Substitutions in an antibody Fv against a PemK-like protein

The target is a PemK-like protein: MNSMTLMRRFILRDNSSLVGTIKSSRMPYYDVSTSSIKFKARPVLILKAENESGFSDFTVLPISSISKKKNIDPKFDVEVPKNMYPLLQLTKDECYIRCGKFMTIHQNDLGIPEISNLKDSYPDLWEHIISLAKEYISDVK

The starting Fv, numbered sequentially along each chain: VH: QVQLQESGPGLVKPSQTLSLTCSFSGFSLSTSGEAIGWIRQPSGKGLEWLAHIWGSDDKDYNPSLKSRLTISKDTSKNQVSLKITSVTAADTAVYFCARNGGGLSHFNSWGQGTLVTVSS VL: DIQMTQSTSSLSASVGDRVTITCRASQSVDYKLNWYQQKPGKAVKLLIYWADILASGVPSRFSGSGSGTDYTLTISSLQQEDFATYFCQQNLGLPWTFGQGTKLEIK

Computed backbone of the complex, before any changes:
């Protein structure tokens, strides 16, 4: 087997190494103007891999700029301004990690390169996000 | 604004080393989600991916050409270099550099290309 | 290697036509499929990535569709500036590979 098959970065990675990274994801949205499902690329923070190796689904939190301030959850939306968190490599100045908006994403809908590694670059932020995500789930009754 | 510009020798003799430079602006190649790749196109033919260099300094090469290719970067000059050793007429092509950015692995910005002719 | 085939090498059409260009991969590429536009003397331009996501600044008359091995680029109402060569490309596996191209010519 030549090294190229084994060097498919996305397929051959240890899935646990992706936890705490930010990647682009292919996400559906309903386009009202065409009355159809369309897709866009959005950054996500990976919280969990469903399988340690091979093809996997991932539990993620979306990262979004929230255009209307009233839609910001003051507890579960964590602001990550570009000037305070430059190593996240986010393109917009005012982004939020939405700790109450858990999603499951199939591996095919994740970008191959990582955008950044939040867990390694900002371990205190990582612990804060995990704490809020766990708290959000504990409120589901 | 992202800009990429290729430069090369125009004419190279067979058996020599072809050296190409990609000069870029509008992004930094020091971050993990960014890369520069090289693609070539012989006259009237399709596109062939040659090599990549990532902000992490990880490199990928087309295995059909790997023994002849070297890619490197100089982040202080915002430049990426590609060398192709032992060239033949089959290496005559327009050479493009292109950016993979935003944590994505498609080529979202391209240079205009530079023609290299291998002729004695 | 994953081989990309564009079965039509050239296509004639008129301004206002709906145009469809197809691309087939030798194995599933899991939406890792991109479309590019090439005009003589110009930089190559990304149109569509991830099979169906429109690149920034690309007119909405361009769209992508498909899954698995079969992918399509559609131009809903052809404009004068759309006469060009169109390439598909897979970025699932190395080496990244391109289709042979489809040249769109004025009728």
């Amino acid at each position: 087997m030549n090294s190229m098959t084994l060097m498919r970065r996305f397929i051959l990675r240890d899935n646990s190494s992706l936890v705490g990274t930010i990647k682009s994801s292919r996400m559906p949205y309903y386009d009202v103007s065409t009355s159809s499902i369309k897709f866009k690329a959005r950054p996500v923070l990976i919280l969990k891999a469903e399988n340690e190796s091979g093809f996997s689904d991932f539990t993620v939190l979306p990262i979004s700029s929230i255009s209307k301030k009233k839609n910001i959850d003051p507890k579960f939306d964590v602001e990550v301004p570009k000037n305070m968190y430059p190593l996240l490599q986010l393109t917009k100045d005012e982004c939020y990690i939405r700790c109450g908006k858990f999603m499951t994403i199939h591996q095919n809908d994740l970008g191959i390169p990582e955008i950044s590694n939040l867990k390694d670059s900002y371990p205190d932020l990582w612990e804060h996000i995990i704490s809020l995500a766990k708290e959000y789930i504990s409120d589901v009754k | 604004q992202v800009q990429l510009q290729e430069s090369g020798p125009g004419l190279v003799k067979p058996s020599q080393t072809l050296s190409l430079t990609c000069s870029f602006s509008g992004f930094s190649l020091s971050t993990s989600g960014e890369a520069i790749g090289w693609i070539r196109q012989p006259s009237g033919k399709g596109l062939e991916w040659l090599a990549h260099i990532w902000g992490s300094d990880d490199k990928d090469y087309n295995p059909s050409l790997k023994s002849r290719l070297t890619i490197s970067k100089d982040t202080s000059k915002n430049q990426v270099s590609l060398k192709i050793t032992s060239v033949t007429a089959a290496d005559t092509a327009v050479y493009f550099c292109a950016r993979n950015g935003g944590g994505l692995s498609h080529f979202n910005s391209w240079g205009q290309g530079t023609l290299v002719t291998v002729s004695s | 290697d994953i081989q990309m085939t564009q079965s039509t090498s050239s296509l004639s059409a008129s301004v206002g036509d709906r145009v469809t260009i197809t691309c087939r991969a030798s194995q599933s590429v899991d939406y890792k499929l991109n479309w590019y536009q090439q005009k003589p003397g110009k930089a190559v331009k990304l149109l569509i990535y991830w099979a169906d996501i429109l690149a920034s600044g690309v007119p909405s008359r361009f769209s992508g569709s498909g899954s698995g091995t079969d992918y399509t680029l559609t131009i809903s109402s052809l404009q004068q500036e759309d006469f060009a060569t169109y390439f598909c490309q897979q970025n699932l596996g190395l080496p990244w590979t391109f289709g042979q191209g489809t040249k769109l010519e004025i009728k």

Every structure and outcome here is a prediction, with no binding experiment behind it.

1. What happens with VL D30T and W50E? VL Asp30 rests against target Asn108, while VL Trp50 lies across target Ser24 to Arg26 and Asp109 to Gly111. The modelled interaction gets much weaker, and the starting Fv remains the parent sequence. No reliable pose emerges. Losing the broad aromatic ring is a plausible cause, though the two substitutions are not separated.

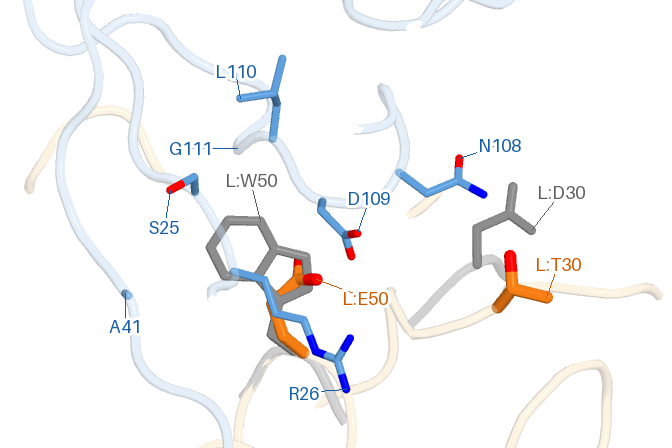
VL W50E and D30T overlaid on the parent pose, with old side chains gray, new ones orange and target residues, including Arg26, Asn108 and Asp109, blue. In every panel, a dashed line is a polar contact in that particular model; the description keeps to bonds found in a majority of the models.

2. How does VH G103I fare alongside VL Y31D, Y49V and L92I? VH Gly103 grazes target Ser24, Gly111 and Pro113 to Ile115. VL Tyr31 and Tyr49 contact target Arg26 and Ala41 respectively, and VL Leu92 brushes target Ile112. The mutant is dropped, its modelled interaction far weaker. It cannot be placed confidently, so crowding at the glycine and lost aromatic packing are only possibilities.

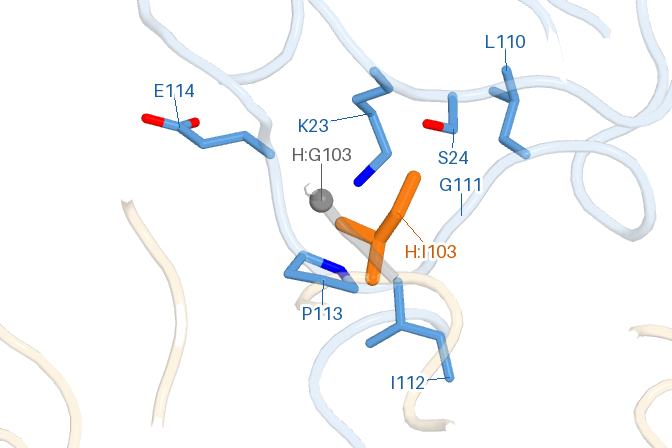
VH G103I overlaid on the parent pose, near target Ser24, Gly111 and Pro113.

3. What about VH S105D with VL D30H? The serine skims target Ile112 and Pro113, and the original aspartate meets target Asn108. The modelled interaction gets stronger, and both substitutions enter the parent sequence. VH Asp105 lies against target Ile112 and hydrogen-bonds to its backbone, while VL His30 reaches target His106 as well as Asn108. The pose shifts, and VL Lys32 leaves target Ile112 and bonds to the Leu110 backbone. Together, the pair seems to fit this target loop better.

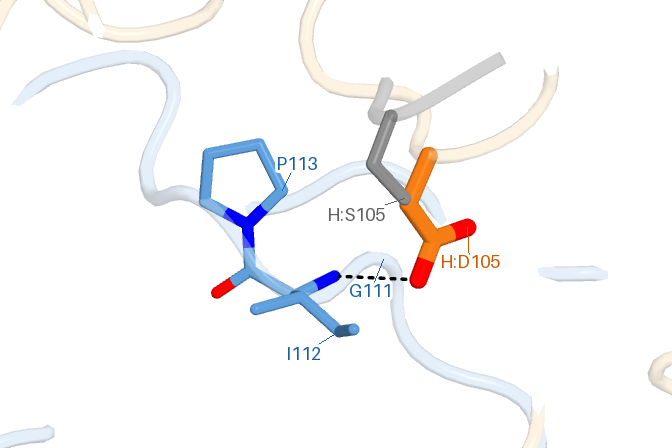
VH S105D beside target Gly111, Ile112 and Pro113.

4. What does VL W50Q do by itself, replacing the ring that spans the target's Arg26 strand and Leu110 loop? It makes the modelled interaction much weaker, so tryptophan stays. There is no dependable pose, but glutamine is uncharged, which suggests that losing the ring is costly even without glutamate's charge.

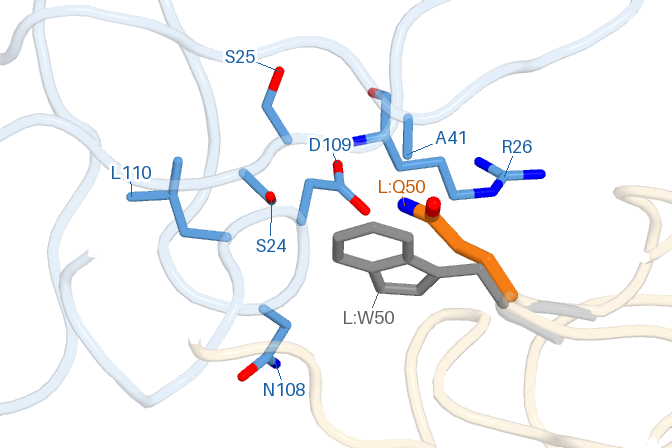
VL W50Q overlaid on the parent pose, among target Ser25, Arg26, Asp109 and Leu110.

5. Where does VL D52S lead, given that the aspartate forms a salt bridge with target Arg26 and touches Phe39? The modelled interaction is essentially unchanged, and the parent sequence is kept. Serine only grazes target Phe39, and VL Trp50 loses its backbone hydrogen bond to target Arg26. The salt bridge appears dispensable, perhaps because water competes for both charges.

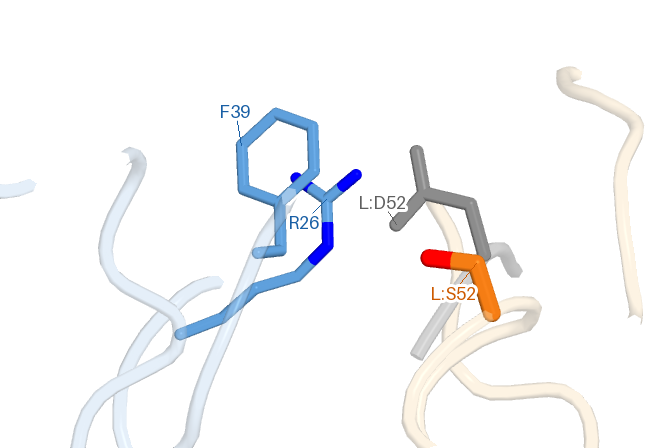
VL D52S with target Arg26 and Phe39.

6. What comes of VL L94P, where leucine has no consistent target contact? The modelled interaction holds about level, and proline is not adopted. It settles against Leu6 and Phe10 on a target helix, but VL His30 loses target His106 and VL Trp50 loses target Asp109. Gains and losses may cancel.

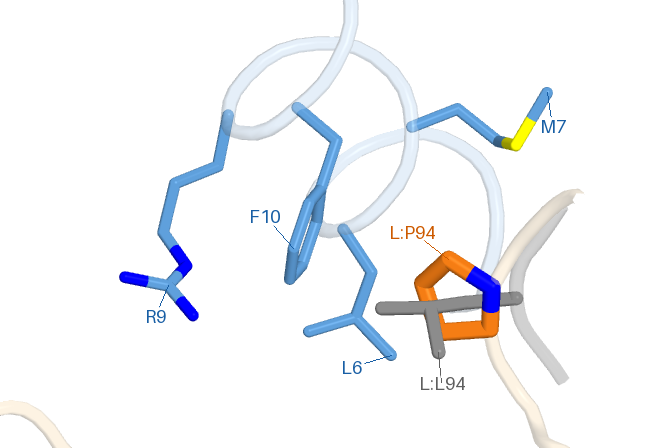
VL L94P near target Leu6, Met7, Arg9 and Phe10.

7. And if VL L94P is paired with VL D52R, replacing both that leucine and the aspartate bridged to target Arg26? The modelled interaction becomes far weaker, and neither is kept. No trustworthy pose is found. Since the proline alone and serine at VL position 52 are each tolerated, the likely problem is arginine's bulk or its repulsion of target Arg26.

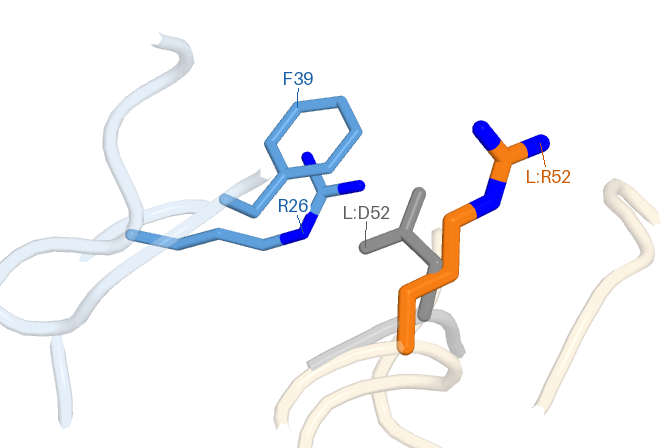
VL D52R with target Arg26 and Phe39.

8. How does VL K32R compare, when the lysine touches target Asn108 and hydrogen-bonds to the Leu110 backbone? A stronger modelled interaction brings arginine into the parent sequence. It bonds to the backbones of both target Asn108 and Leu110, probably because its guanidinium group can donate hydrogen bonds across a wider span than lysine's amine.

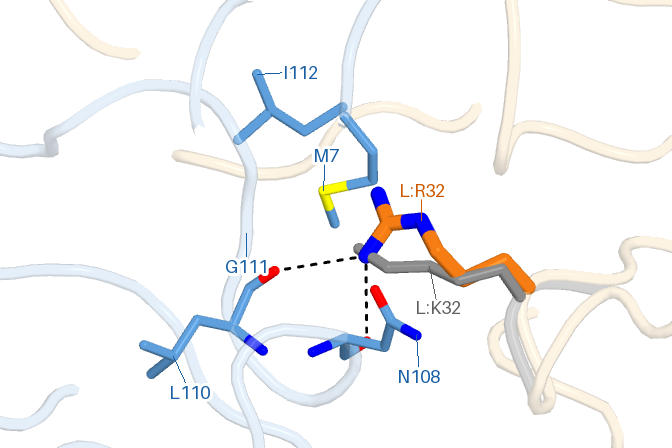
VL K32R beside target Asn108, Leu110 and Ile112.

9. What follows from VH D58T and D105S with VL R32K and L92N? VH Asp58 skims target Arg9, and VH Asp105 contacts target Ile112. VL Arg32 bridges the target loop's backbone, and VL Leu92 brushes target Met4, Met7 and Asn108. The modelled interaction weakens sharply, so the parent sequence stands. VL Lys32 bonds to target Asn108 but not Leu110, VH Ser105 moves to target Pro113, and the other new residues make little or no contact. Undoing earlier substitutions probably loosens the hold on this loop, though no single change can be blamed.

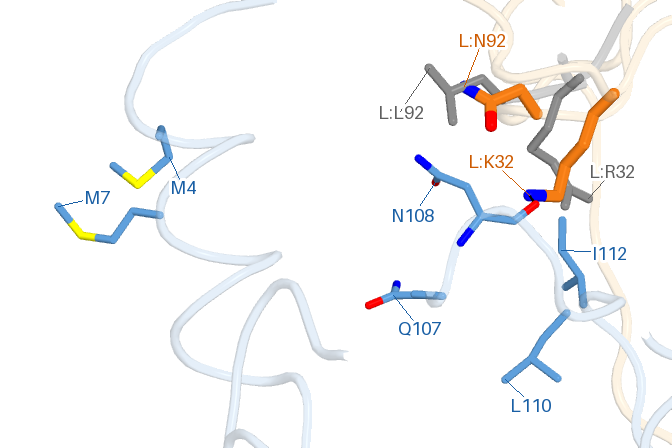
VL R32K and L92N near target Met7, Asn108, Leu110 and Ile112.

10. What do VH S32K and VL Y31H bring? The serine hydrogen-bonds to the backbones of target Glu114 and Ile115, and the tyrosine leans on target Arg26. The modelled interaction strengthens, and both carry forward. VH Lys32 forms a salt bridge with target Glu114, while VL His31 keeps the contact with target Arg26. The new charge pair is a plausible reason, but histidine may contribute too.

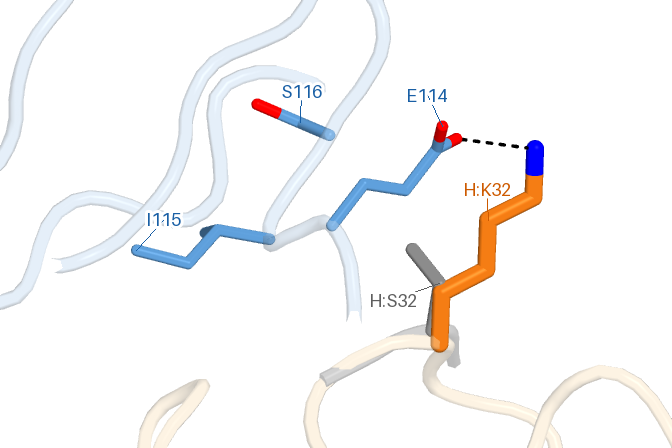
VH S32K beside target Glu114, Ile115 and Ser116.

11. How does the interface respond to VL W50L? The tryptophan now covers target Ser25, Arg26 and Asp109 to Gly111, and bonds to the Asn108 backbone. With a much weaker modelled interaction, this mutant is set aside. Leucine retains only the packing and backbone hydrogen bond with target Arg26. Although hydrophobic, it seems too small to reach the loop as well.

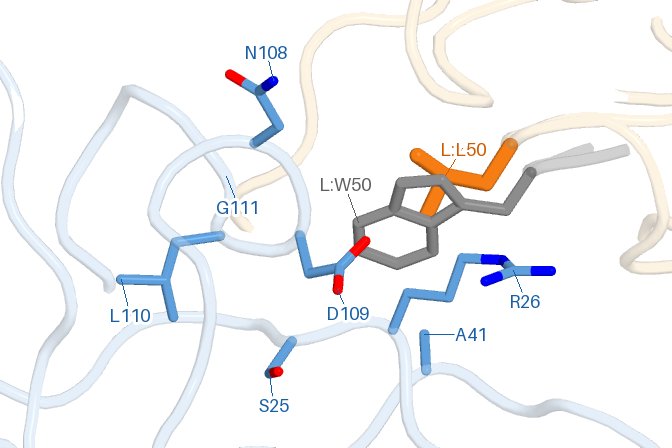
VL W50L among target Arg26, Asn108, Asp109 and Leu110.

12. What if VH L104H accompanies VL W50E? The leucine sits against target Ser24, and the tryptophan spans the target's strand and loop. The modelled interaction gets far weaker, leaving the parent sequence in place. No convincing pose results. Removing tryptophan could explain this, as in the earlier mutants, so histidine's own effect is unknown.

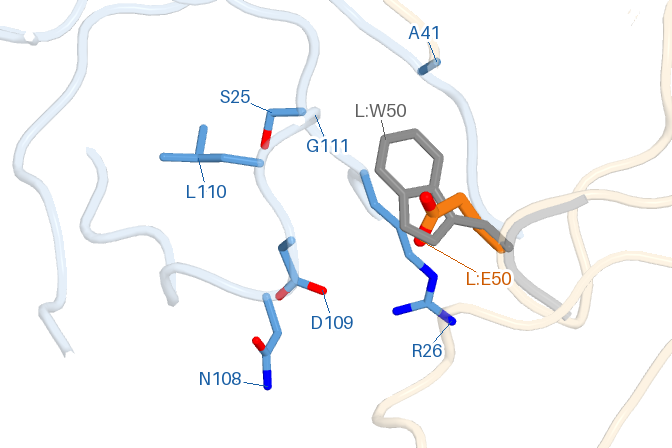
VL W50E near target Ser25, Arg26, Asp109 and Gly111.

13. Where do VH K32Y, W54M and D105S take the design, together with VL I53V? The lysine pairs with target Glu114, the tryptophan covers target Ile112 and Pro113, the aspartate meets Ile112 too, and the isoleucine contacts target Phe39 and Lys40. The modelled interaction comes out weaker, and none is retained. VH Tyr32 touches target Glu114, Ser116 and Asn117 without a salt bridge, and VH Met54 contacts target Phe10 instead. VH Ser105 bonds to the target Ile112 backbone, while VL Val53 keeps isoleucine's partners. The lost charge pair and ring packing may outweigh the new contacts.

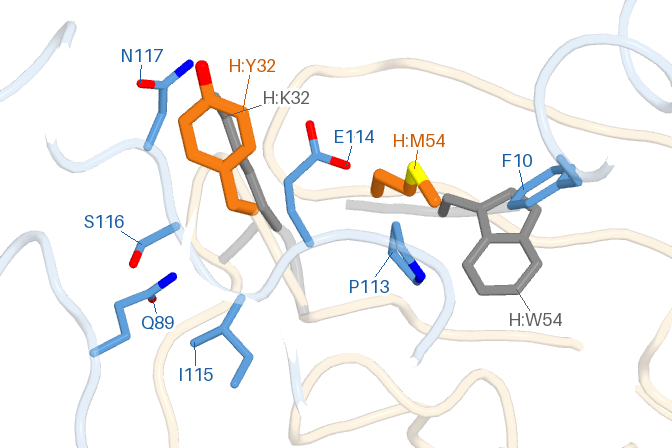
VH K32Y and W54M with target Phe10, Pro113, Glu114 and Asn117.

14. What results from VH T31L, G33S and D60A plus VL D52S? The threonine grazes target Gln89, and the glycine skims target Pro113 to Ile115. VH Asp60 has no steady partner, while VL Asp52 pairs with target Arg26. The modelled interaction grows stronger, and this mutant becomes the parent sequence. VH Ser33 makes a backbone-to-backbone hydrogen bond with target Glu114 and touches Ile115, VH Ala60 meets target Phe10, and VH Leu31 stays peripheral. VL Ser52 gives up the salt bridge, but VL His31 now hydrogen-bonds to target Arg26. A closer fit by small residues may explain the gain, though their shares are unresolved.

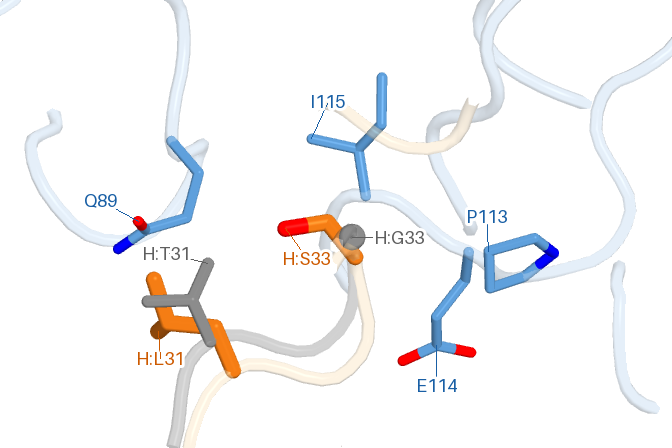
VH G33S and T31L near target Gln89, Glu114 and Ile115.

The best design overall, with a far stronger modelled interaction than the start: VH: QVQLQESGPGLVKPSQTLSLTCSFSGFSLSLKSEAIGWIRQPSGKGLEWLAHIWGSDDKAYNPSLKSRLTISKDTSKNQVSLKITSVTAADTAVYFCARNGGGLDHFNSWGQGTLVTVSS VL: DIQMTQSTSSLSASVGDRVTITCRASQSVHHRLNWYQQKPGKAVKLLIYWASILASGVPSRFSGSGSGTDYTLTISSLQQEDFATYFCQQNLGLPWTFGQGTKLEIK

It carries VH T31L, S32K, G33S, D60A and S105D, and VL D30H, Y31H, K32R and D52S.

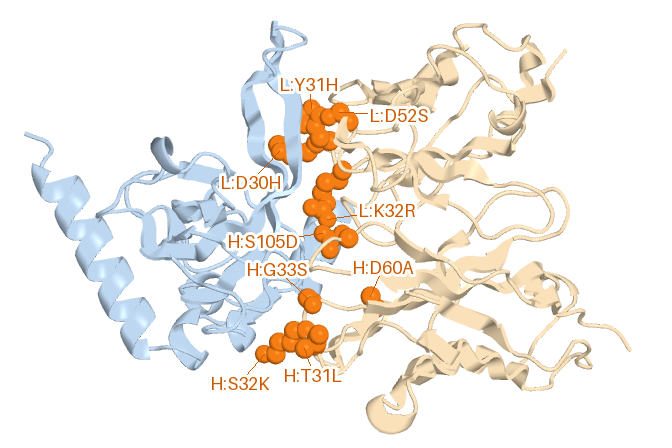
The final complex, with the target pale blue, the binder pale orange and side chains that differ from the start as orange spheres.

The predictions favor a binder that holds target Asn108 to Ile115 together with the Arg26 strand. VL Trp50 spans both with its broad ring, and VL Arg32 donates hydrogen bonds to the loop's backbone. Evidence from combined substitutions also supports VH Asp105 and Trp54 against target Ile112, a positive VH Lys32 opposite target Glu114, and VL His30 beside target His106 and Asn108. It likewise supports small side chains at VH positions 33 and 60, facing target Ile115 and Phe10.

The predictions argue against replacing VL Trp50 with smaller residues, whether polar or aliphatic, and against arginine at VL position 52, where aspartate and serine are both tolerated. Bulk at VH Gly103 and loss of the rings at VL positions 31 and 49 deserve caution, although those changes are only tested together.